# Reading a nanobody interface with a DUF3253 protein

The target is a DUF3253 domain-containing protein from Ruficoccus, and the sequence used may cover just one domain of it. The binder is a 125-residue nanobody (VHH).

Target sequence: MDEAKMRRVIFGVTRERGESGTACPSDAARKISPYKWRALMPQIIGAARRMAADGEIVMVQNGQPVDPATAKGAFRLRLPPGKF

Starting nanobody: QVQLVESGGGVVQTGDSLMLSCTVSGHTSDIKVYGWFRQTPRKQREFVAAINKKAGSTIYGNSVKGRFTVSRDNAKNMVYLRMNSLKPEDTAVYFCAVALKAYFGWEKPERYDYWGQGTQVTVSS

Modelled complex:
Amino acid sequence: MDEAKMRRVIFGVTRERGESGTACPSDAARKISPYKWRALMPQIIGAARRMAADGEIVMVQNGQPVDPATAKGAFRLRLPPGKF
Amino acid sequence: QVQLVESGGGVVQTGDSLMLSCTVSGHTSDIKVYGWFRQTPRKQREFVAAINKKAGSTIYGNSVKGRFTVSRDNAKNMVYLRMNSLKPEDTAVYFCAVALKAYFGWEKPERYDYWGQGTQVTVSS
């Protein structure tokens, strides 16, 4: 899967939720492949973690920002506090 | 180990523009975020602006949004703060800072790992 496409779709679904909302990584996977999105989840999760490490998006667990290098388990995505 | 040196401060008039520079040296490869903060004697350190080193995305404090612009030159390890439409309330010591993690909290001074010595900006009426 093309990294640039994954990042574009991940950012897009996250931005659709507005500055105060969150998106699930599965929202991006479903937009890319509605029928086979579960197979894409490892790649999408990996891309989302890389975006968060770069500060392009925020990983959230239990309503709180988390470090993409150490956080375990399911997460949601939010826009960074600045305008992009 | 990272060292930061601010320059470009001085005395200016209300409505003037000024550009601050920050020279960043040492072990710069792990830097993720550059920040600008300011301090007056009566207040805690106030967030001014931050820029993501890799992505170039920016955030601004509410009091400076629309007037100040943060930028960086990664090849020269320089960070800049262009300050337009200066007001007396912008009078402060301005500090640059670096953070080694980018995932959130760029407006919080405790997220920054290294700090410069500061440069004074004074805006006269």
């Amino acid at each position: 899967m093309d990294e640039a496409k994954m990042r574009r779709v991940i950012f897009g679904v996250t931005r659709e939720r507005g500055e105060s909302g969150t998106a699930c990584p599965s929202d991006a996977a479903r937009k890319i492949s509605p029928y086979k999105w579960r197979a894409l989840m490892p790649q999408i999760i990996g891309a989302a973690r890389r975006m968060a490490a770069d500060g392009e998006i925020v990983m959230v667990q239990n309503g709180q920002p988390v470090d993409p290098a150490t956080a375990k388990g399911a997460f949601r995505l939010r826009l960074p506090p600045g305008k992009f | 180990q990272v060292q930061l040196v601010e320059s470009g401060g001085g005395v200016v008039q209300t409505g003037d523009s000024l550009m601050l520079s920050c020279t960043v040296s040492g072990h710069t490869s792990d830097i993720k975020v550059y920040g600008w903060f300011r301090q007056t004697p009566r207040k805690q350190r106030e967030f001014v602006a931050a820029i993501n080193k890799k992505a170039g995305s920016t955030i601004y404090g509410n009091s400076v949004k629309g007037r100040f612009t943060v930028s960086r030159d990664n090849a020269k390890n320089m960070v800049y703060l262009r300050m337009n439409s200066l007001k007396p309330e912008d009078t402060a010591v301005y500090f640059c800072a670096v953070a080694l993690k980018a995932y959130f909290g760029w407006e919080k001074p405790e997220r920054y790992d290294y700090w410069g010595q500061g440069t004074q900006v004074t805006v006269s009426s």

Residues are numbered sequentially along each chain, not by an antibody scheme. The site is mostly loop: target G55 and E56, just past a helix ending at D54, the stretch from P65 to P68, and the tail from P81 to F84.

In the starting nanobody's CDR2 loop, N52 hydrogen bonds to the backbone of target D54, K54 forms a salt bridge with that same aspartate, and I59 rests on target G82. In CDR3, K101 pairs with target D67, Y103 lies across target V66, D67 and P68, F104 meets target P65, and W106 sits against target G55.

These structures and all effects on binding are a prediction model's presumably reasonable guesses, not measurements. Each trial modifies the best design so far, called the parent sequence.

## Trial 1: A55->I, T58->W, F104->L

Together, these substitutions are predicted to strengthen binding, and all three enter the parent sequence. Binder A55 only grazes target E56, whereas the larger isoleucine packs against both E56 and F84. Binder T58 hardly reaches the target's tail, but tryptophan lies against target K83, and their backbones share a hydrogen bond. Binder L104 keeps the contact with target P65. Better coverage of the tail is a plausible reason for the gain, though no substitution is tested alone.

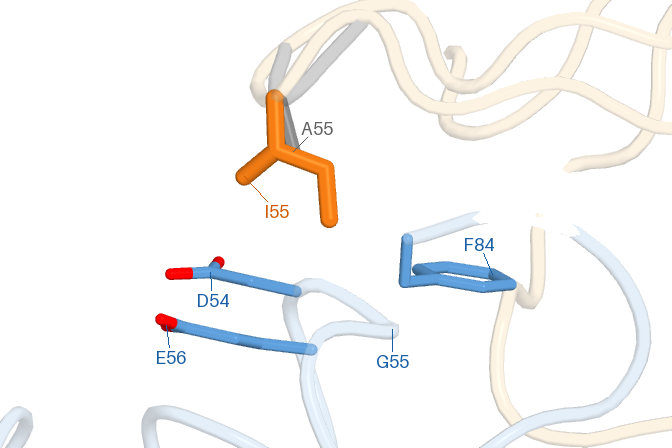
A55->I, with the old side chain in gray, the new one in orange, and target D54, G55, E56 and F84 in blue. Only one of the repeated predictions is pictured each time, with dashes for its possible hydrogen bonds; the description keeps to bonds found in a majority of the models.

## Trial 2: I55->L, S57->K, Y103->F

Predicted affinity is lower, so the parent sequence stays. Binder L55 still touches target E56 but loses F84, while K57 and F103 keep their predecessors' partners. Elsewhere, binder W58 stops packing against target K83, binder K65 comes near that like-charged lysine, and binder E107 gains contact with target P81. Looser packing and charge repulsion at the tail may account for the loss.

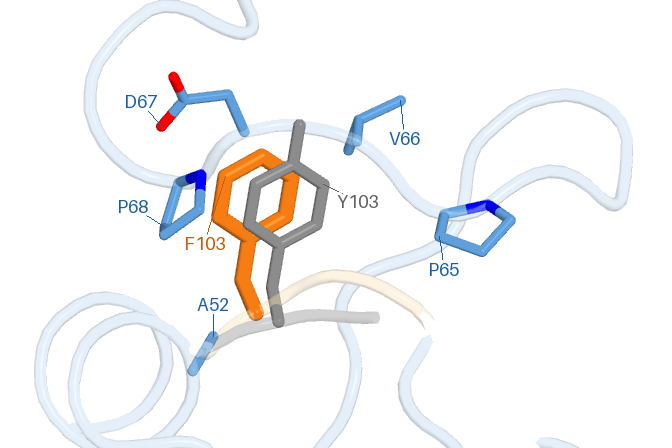
Y103->F beside target V66, D67 and P68.

## Trial 3: K32->Q, I55->L

This pair is strongly disfavored by the calculation and is dropped. The model cannot place the variant reliably, so only the old contacts offer clues. Binder K32, in CDR1, just brushes target A53 and D54. Since L55 also appears in the milder loss of trial 2, removing a positive charge near the target's aspartate may matter, although the comparison is indirect.

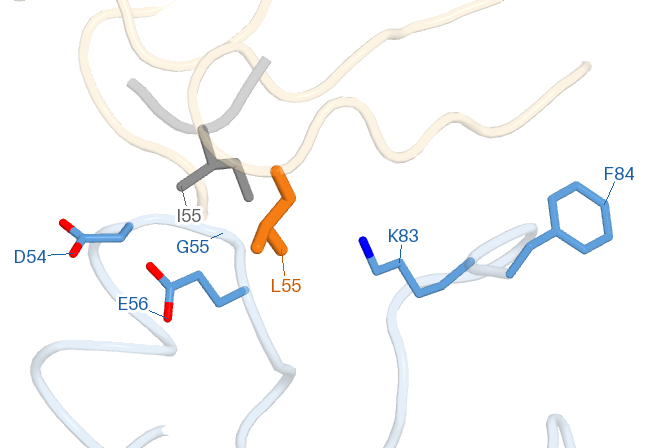
I55->L near target E56, K83 and F84.

## Trial 4: I55->V, Y103->R

These changes are predicted to weaken binding greatly, and neither is kept. No dependable bound structure emerges. Valine offers one carbon fewer to span target E56 and F84, while arginine replaces a flat ring on target V66 to P68 with a flexible, charged chain. Either could cost packing.

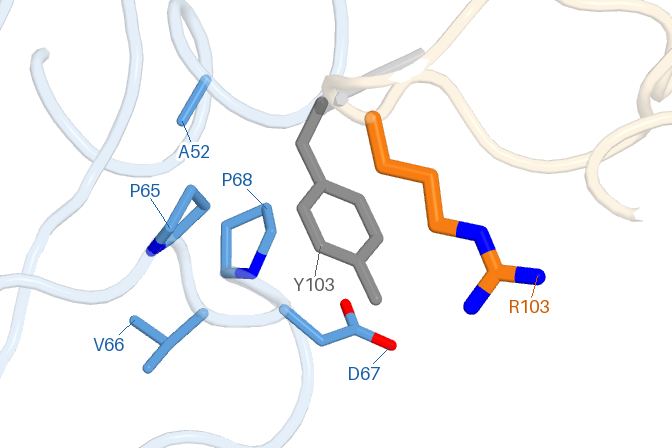
Y103->R overlaid on the parent's pose, by target V66, D67 and P68.

## Trial 5: S57->D, Y103->E

Predicted affinity is far lower, leaving the parent sequence unchanged. The variant's position is uncertain, but in the parent's arrangement binder E103 would face the like charge of target D67. Binder D57 would put another carboxylate where serine touches the nonpolar ring of target F84.

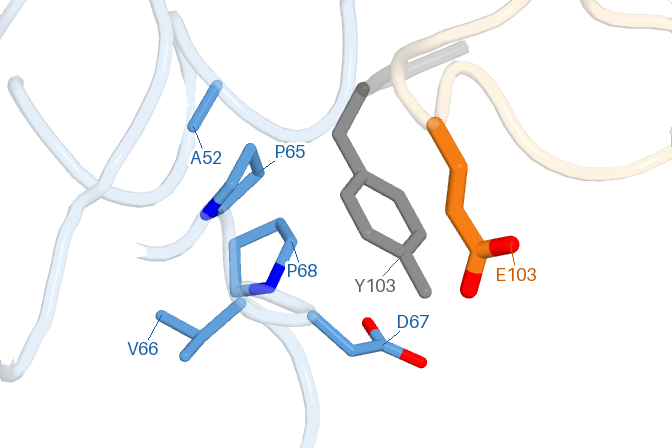
Y103->E superimposed on the parent's pose, with target P65 to P68.

## Trial 6: I59->W, A102->G, Y103->E

The calculation heavily disfavors this trio, which is discarded. With no trustworthy new contacts, several explanations remain. Binder E103 may again repel target D67, tryptophan may crowd the spot where binder I59 meets target G82, and glycine may make CDR3 too flexible.

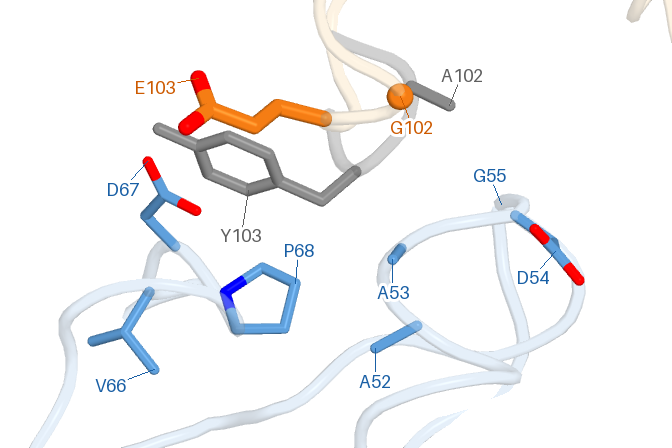
Y103->E and A102->G on the parent's pose, near target A52 to G55 and V66 to P68.

## Trial 7: K54->Y, Y103->W, L104->F

This combination is predicted to diminish binding sharply and is set aside. The model finds no convincing way to dock it. Tyrosine cannot reproduce the salt bridge from binder K54 to target D54, though it does remove a positive charge near target R7. The bulkier rings at binder positions 103 and 104 might also fit poorly together.

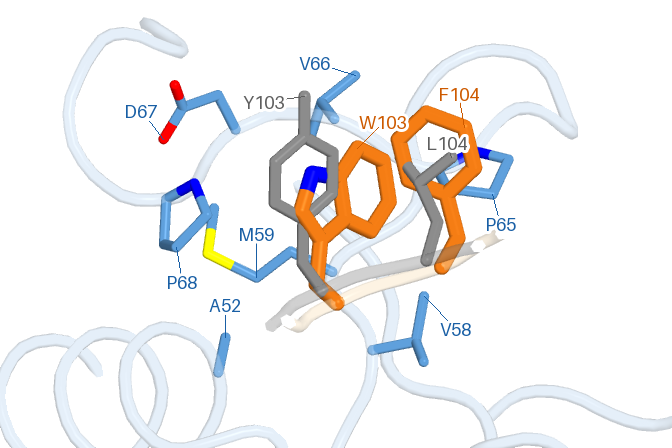
Y103->W and L104->F laid over the parent's pose, with target V58, M59 and P65 to P68.

## Trial 8: I55->T, K101->I, Y103->F

Much weaker binding is predicted, so the parent sequence stands. Binder I101 has no charge to pair with target D67, and T55 brings a smaller, more polar group to target F84. The complex is too uncertain to inspect, but F103 retains its contacts in trial 2, which casts more suspicion on the other two changes.

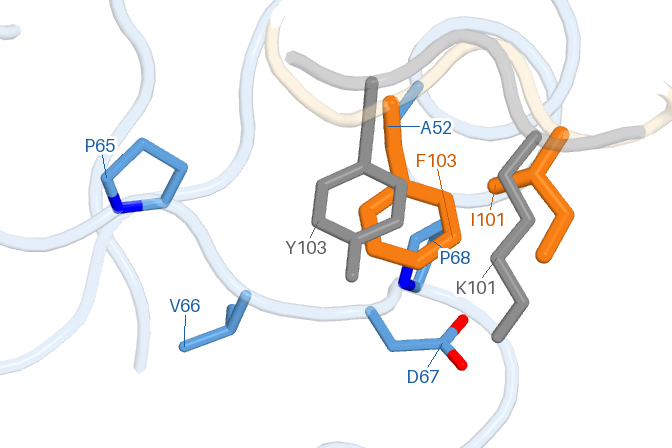
Y103->F and K101->I alongside target V66, D67 and P68.

## Trial 9: S57->T, A102->P, Y103->H

The variant is strongly disfavored by the calculation and goes no further. Its binding geometry is unresolved. Binder A102 lightly touches target A53 to G55, and proline there could distort the backbone between K101 and Y103. Histidine also offers target V66 and P68 a smaller, more polar ring, while threonine adds a branch beside target F84.

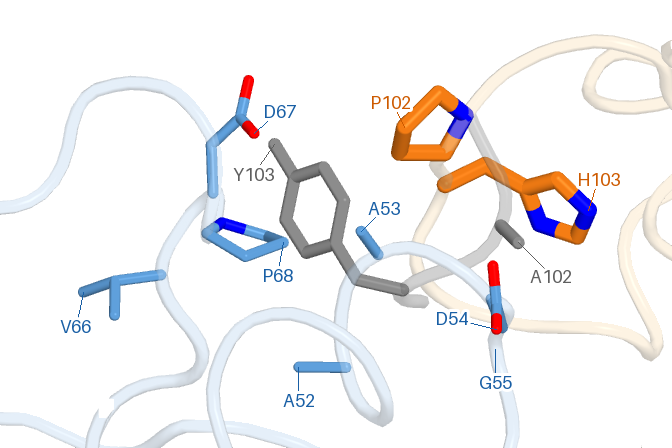
Y103->H and A102->P with target A52 to G55 and V66 to P68.

## Trial 10: K101->D, Y103->S, L104->F

Predicted affinity falls steeply, and nothing carries forward. Although no reliable complex is available, the chemistry suggests two costs. Binder D101 would turn attraction to target D67 into repulsion, and S103 lacks the ring that covers target V66 to P68.

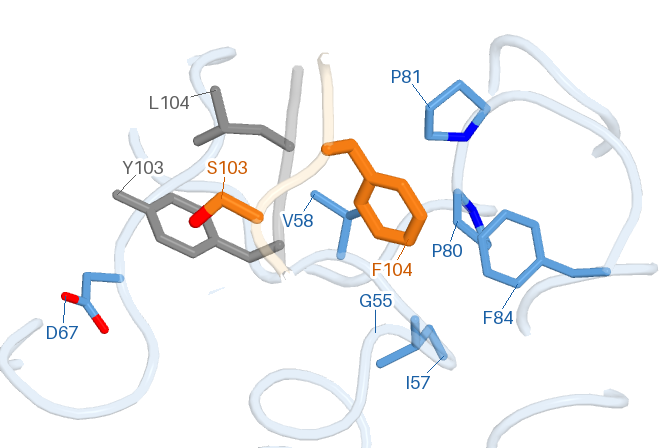
Y103->S and L104->F mapped onto the parent's pose, with target residues including V58, D67, P81 and F84.

## Trial 11: S57->I, K101->Y

These two substitutions are predicted to weaken binding severely and are left behind. Even with binder Y103 intact, the model cannot settle on a placement. Losing the salt bridge to target D67 could be responsible, as could fitting isoleucine into serine's space beside target F84.

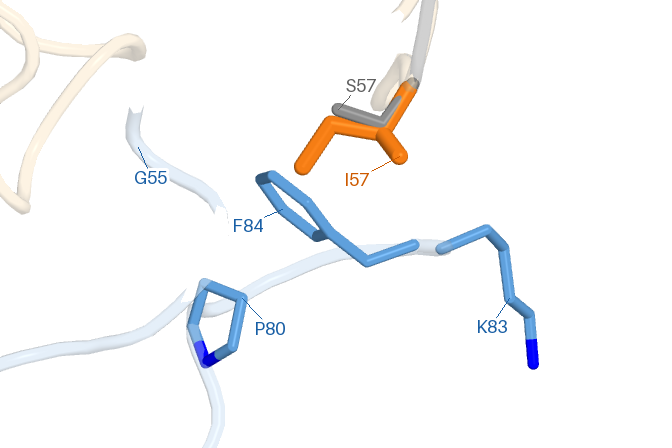
S57->I overlaid on the parent's pose, near target G55, P80, K83 and F84.

## Trial 12: I59->F, A102->T, Y103->F

The parent sequence holds, as this variant's predicted affinity is much lower. Its contacts cannot be read with confidence. Binder F59 adds bulk by target G82, T102 adds a branch near the end of the target's helix, and F103 lacks tyrosine's hydroxyl. Crowding is possible, but the cause remains open.

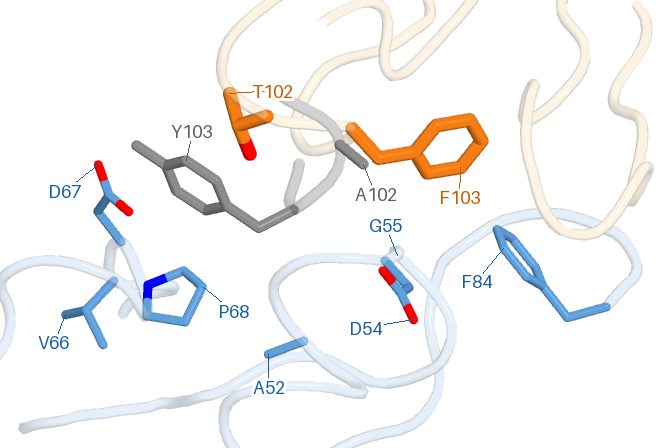
Y103->F and A102->T on the parent's pose, beside target D54, G55 and V66 to P68.

## Trial 13: N52->R, Y103->L

The calculation disfavors this pair by a wide margin, and it is not retained. No clear binding mode appears. Arginine may be too long to reproduce the hydrogen bond from binder N52 to the target's D54 backbone, and leucine lacks a flat face to lay across target V66 to P68.

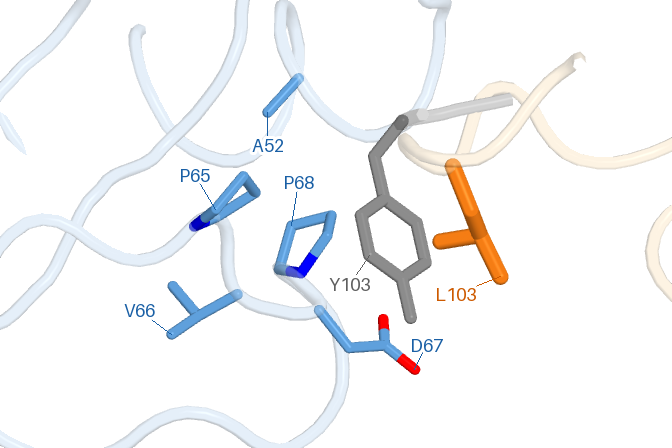
Y103->L next to target A52 and P65 to P68.

## Trial 14: L100->K, L104->Y

This pair is predicted to boost binding greatly, and both substitutions join the parent sequence. The contacts do not explain a gain this large. Binder position 100 has no consistent target partner before or after, and position 104 stays against target P65. Tyrosine rings often stack well on proline, and lysine could suit an exposed position or alter the loop's shape, but neither change can be credited alone.

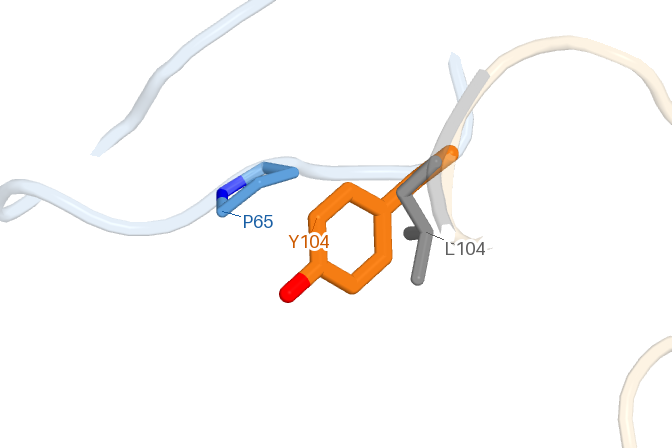
L104->Y beside target P65.

## Trial 15: N52->T, Y103->H

Against the updated parent sequence, predicted affinity is far lower, and both changes are dropped. The variant has no well-defined position on the target. Threonine can form hydrogen bonds but may be too short to reach the backbone of target D54. Histidine again shrinks the ring facing target V66 to P68.

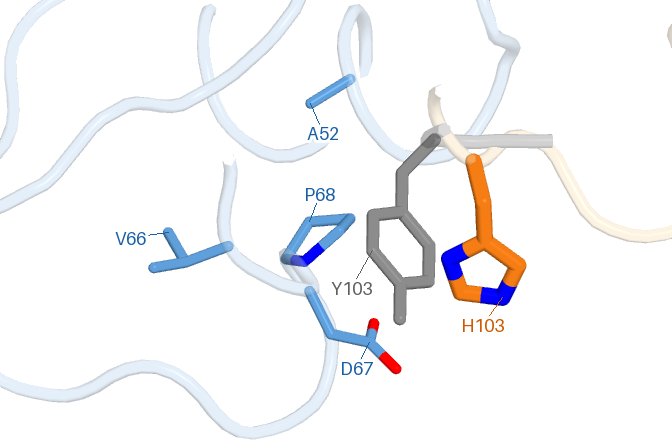
Y103->H with target A52, V66, D67 and P68.

## Trial 16: N52->L, K101->T

These substitutions are predicted to diminish binding drastically, so neither stays. The modelled complex is unreliable, perhaps because each binding loop loses a polar anchor. Leucine's side chain cannot hydrogen bond to target D54, and threonine cannot form a salt bridge with target D67.

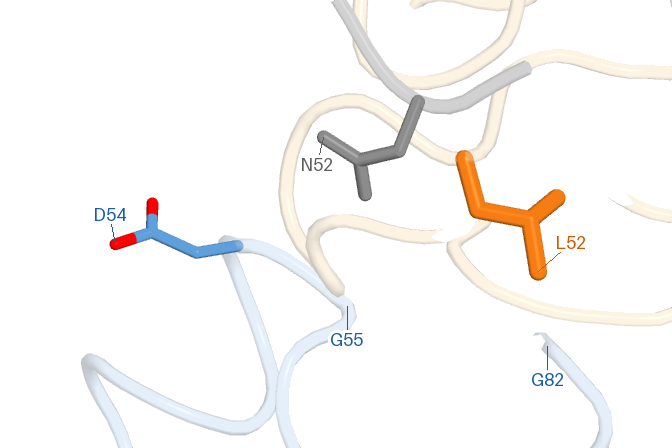
N52->L superimposed on the parent's pose, near target D54, G55 and G82.

## Trial 17: I55->Q, W58->E, W106->S

Strongly disfavored by the calculation, this set is also discarded. It yields no credible docked structure. In the parent sequence, binder I55 and W58 together cover target E56, K83 and F84, while binder W106 only skims target G55 and G82. Making all three polar probably removes useful nonpolar surface.

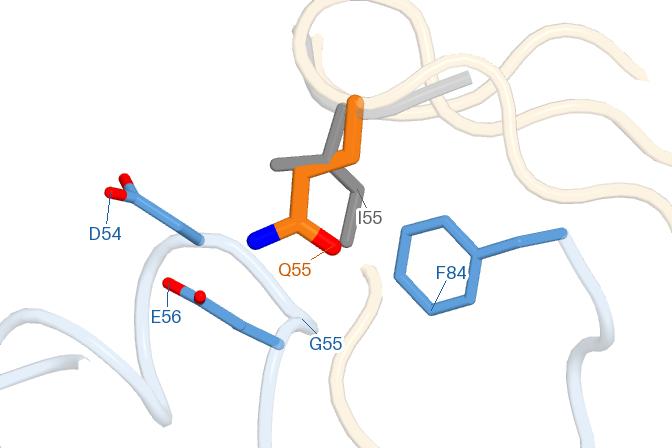
I55->Q laid over the parent's pose, with target D54, G55, E56 and F84.

## Trial 18: N52->I, I55->T, S57->A

Binding is predicted to be much weaker, and the parent sequence is retained. The new interface is too uncertain to describe. Binder I52 cannot supply a side-chain hydrogen bond to target D54, T55 offers less nonpolar surface to target F84, and A57 loses a hydroxyl beside target G82 and F84. Any of these could contribute.

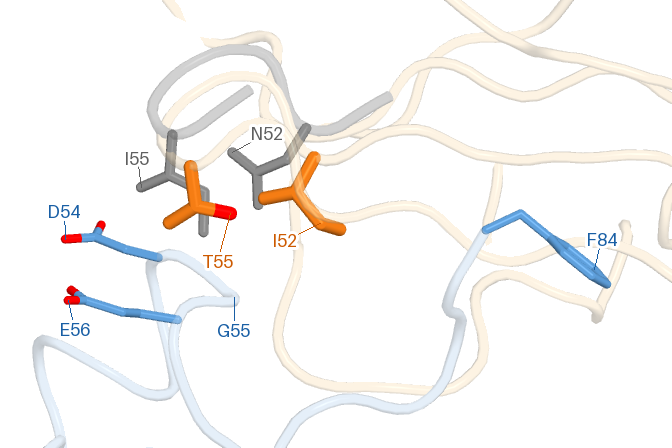
I55->T and N52->I near target D54, G55, E56 and F84.

## What this target wants from a binder

The best design comes from trial 14. It differs from the start by A55->I, T58->W, L100->K and F104->Y. Its predicted affinity is far higher than the starting nanobody's, and its interface is modelled with moderate confidence.

Final nanobody: QVQLVESGGGVVQTGDSLMLSCTVSGHTSDIKVYGWFRQTPRKQREFVAAINKKIGSWIYGNSVKGRFTVSRDNAKNMVYLRMNSLKPEDTAVYFCAVAKKAYYGWEKPERYDYWGQGTQVTVSS

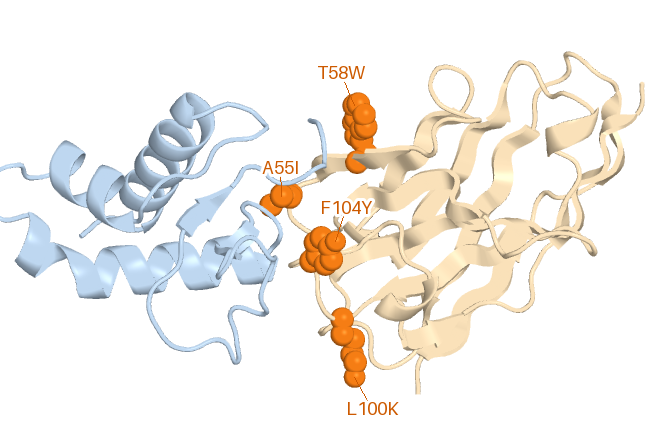
The final complex, with the target in pale blue, the binder in pale orange, and side chains that differ from the start as orange spheres.

Every trial changes several residues, so preferences at single positions are inferences. With that limit, the predictions favor polar anchors at the target's aspartates: binder N52 for the backbone of target D54, binder K54 for its charge, and binder K101 for target D67.

Around these anchors, they favor close packing. At the target's tail, that means a branched, nonpolar isoleucine at binder position 55, a small serine at 57 and a broad tryptophan at 58. On the target's P65 to P68 loop, it means tyrosines at binder positions 103 and 104. The latter arrives together with binder K100, whose role is unexplained.

The predictions argue against removing the polar anchors, placing acidic side chains near target D67, making binder position 55 polar, or enlarging binder positions 57 and 59. Every combination that replaces binder A102 or Y103 is also disfavored, even when another aromatic ring takes the tyrosine's place.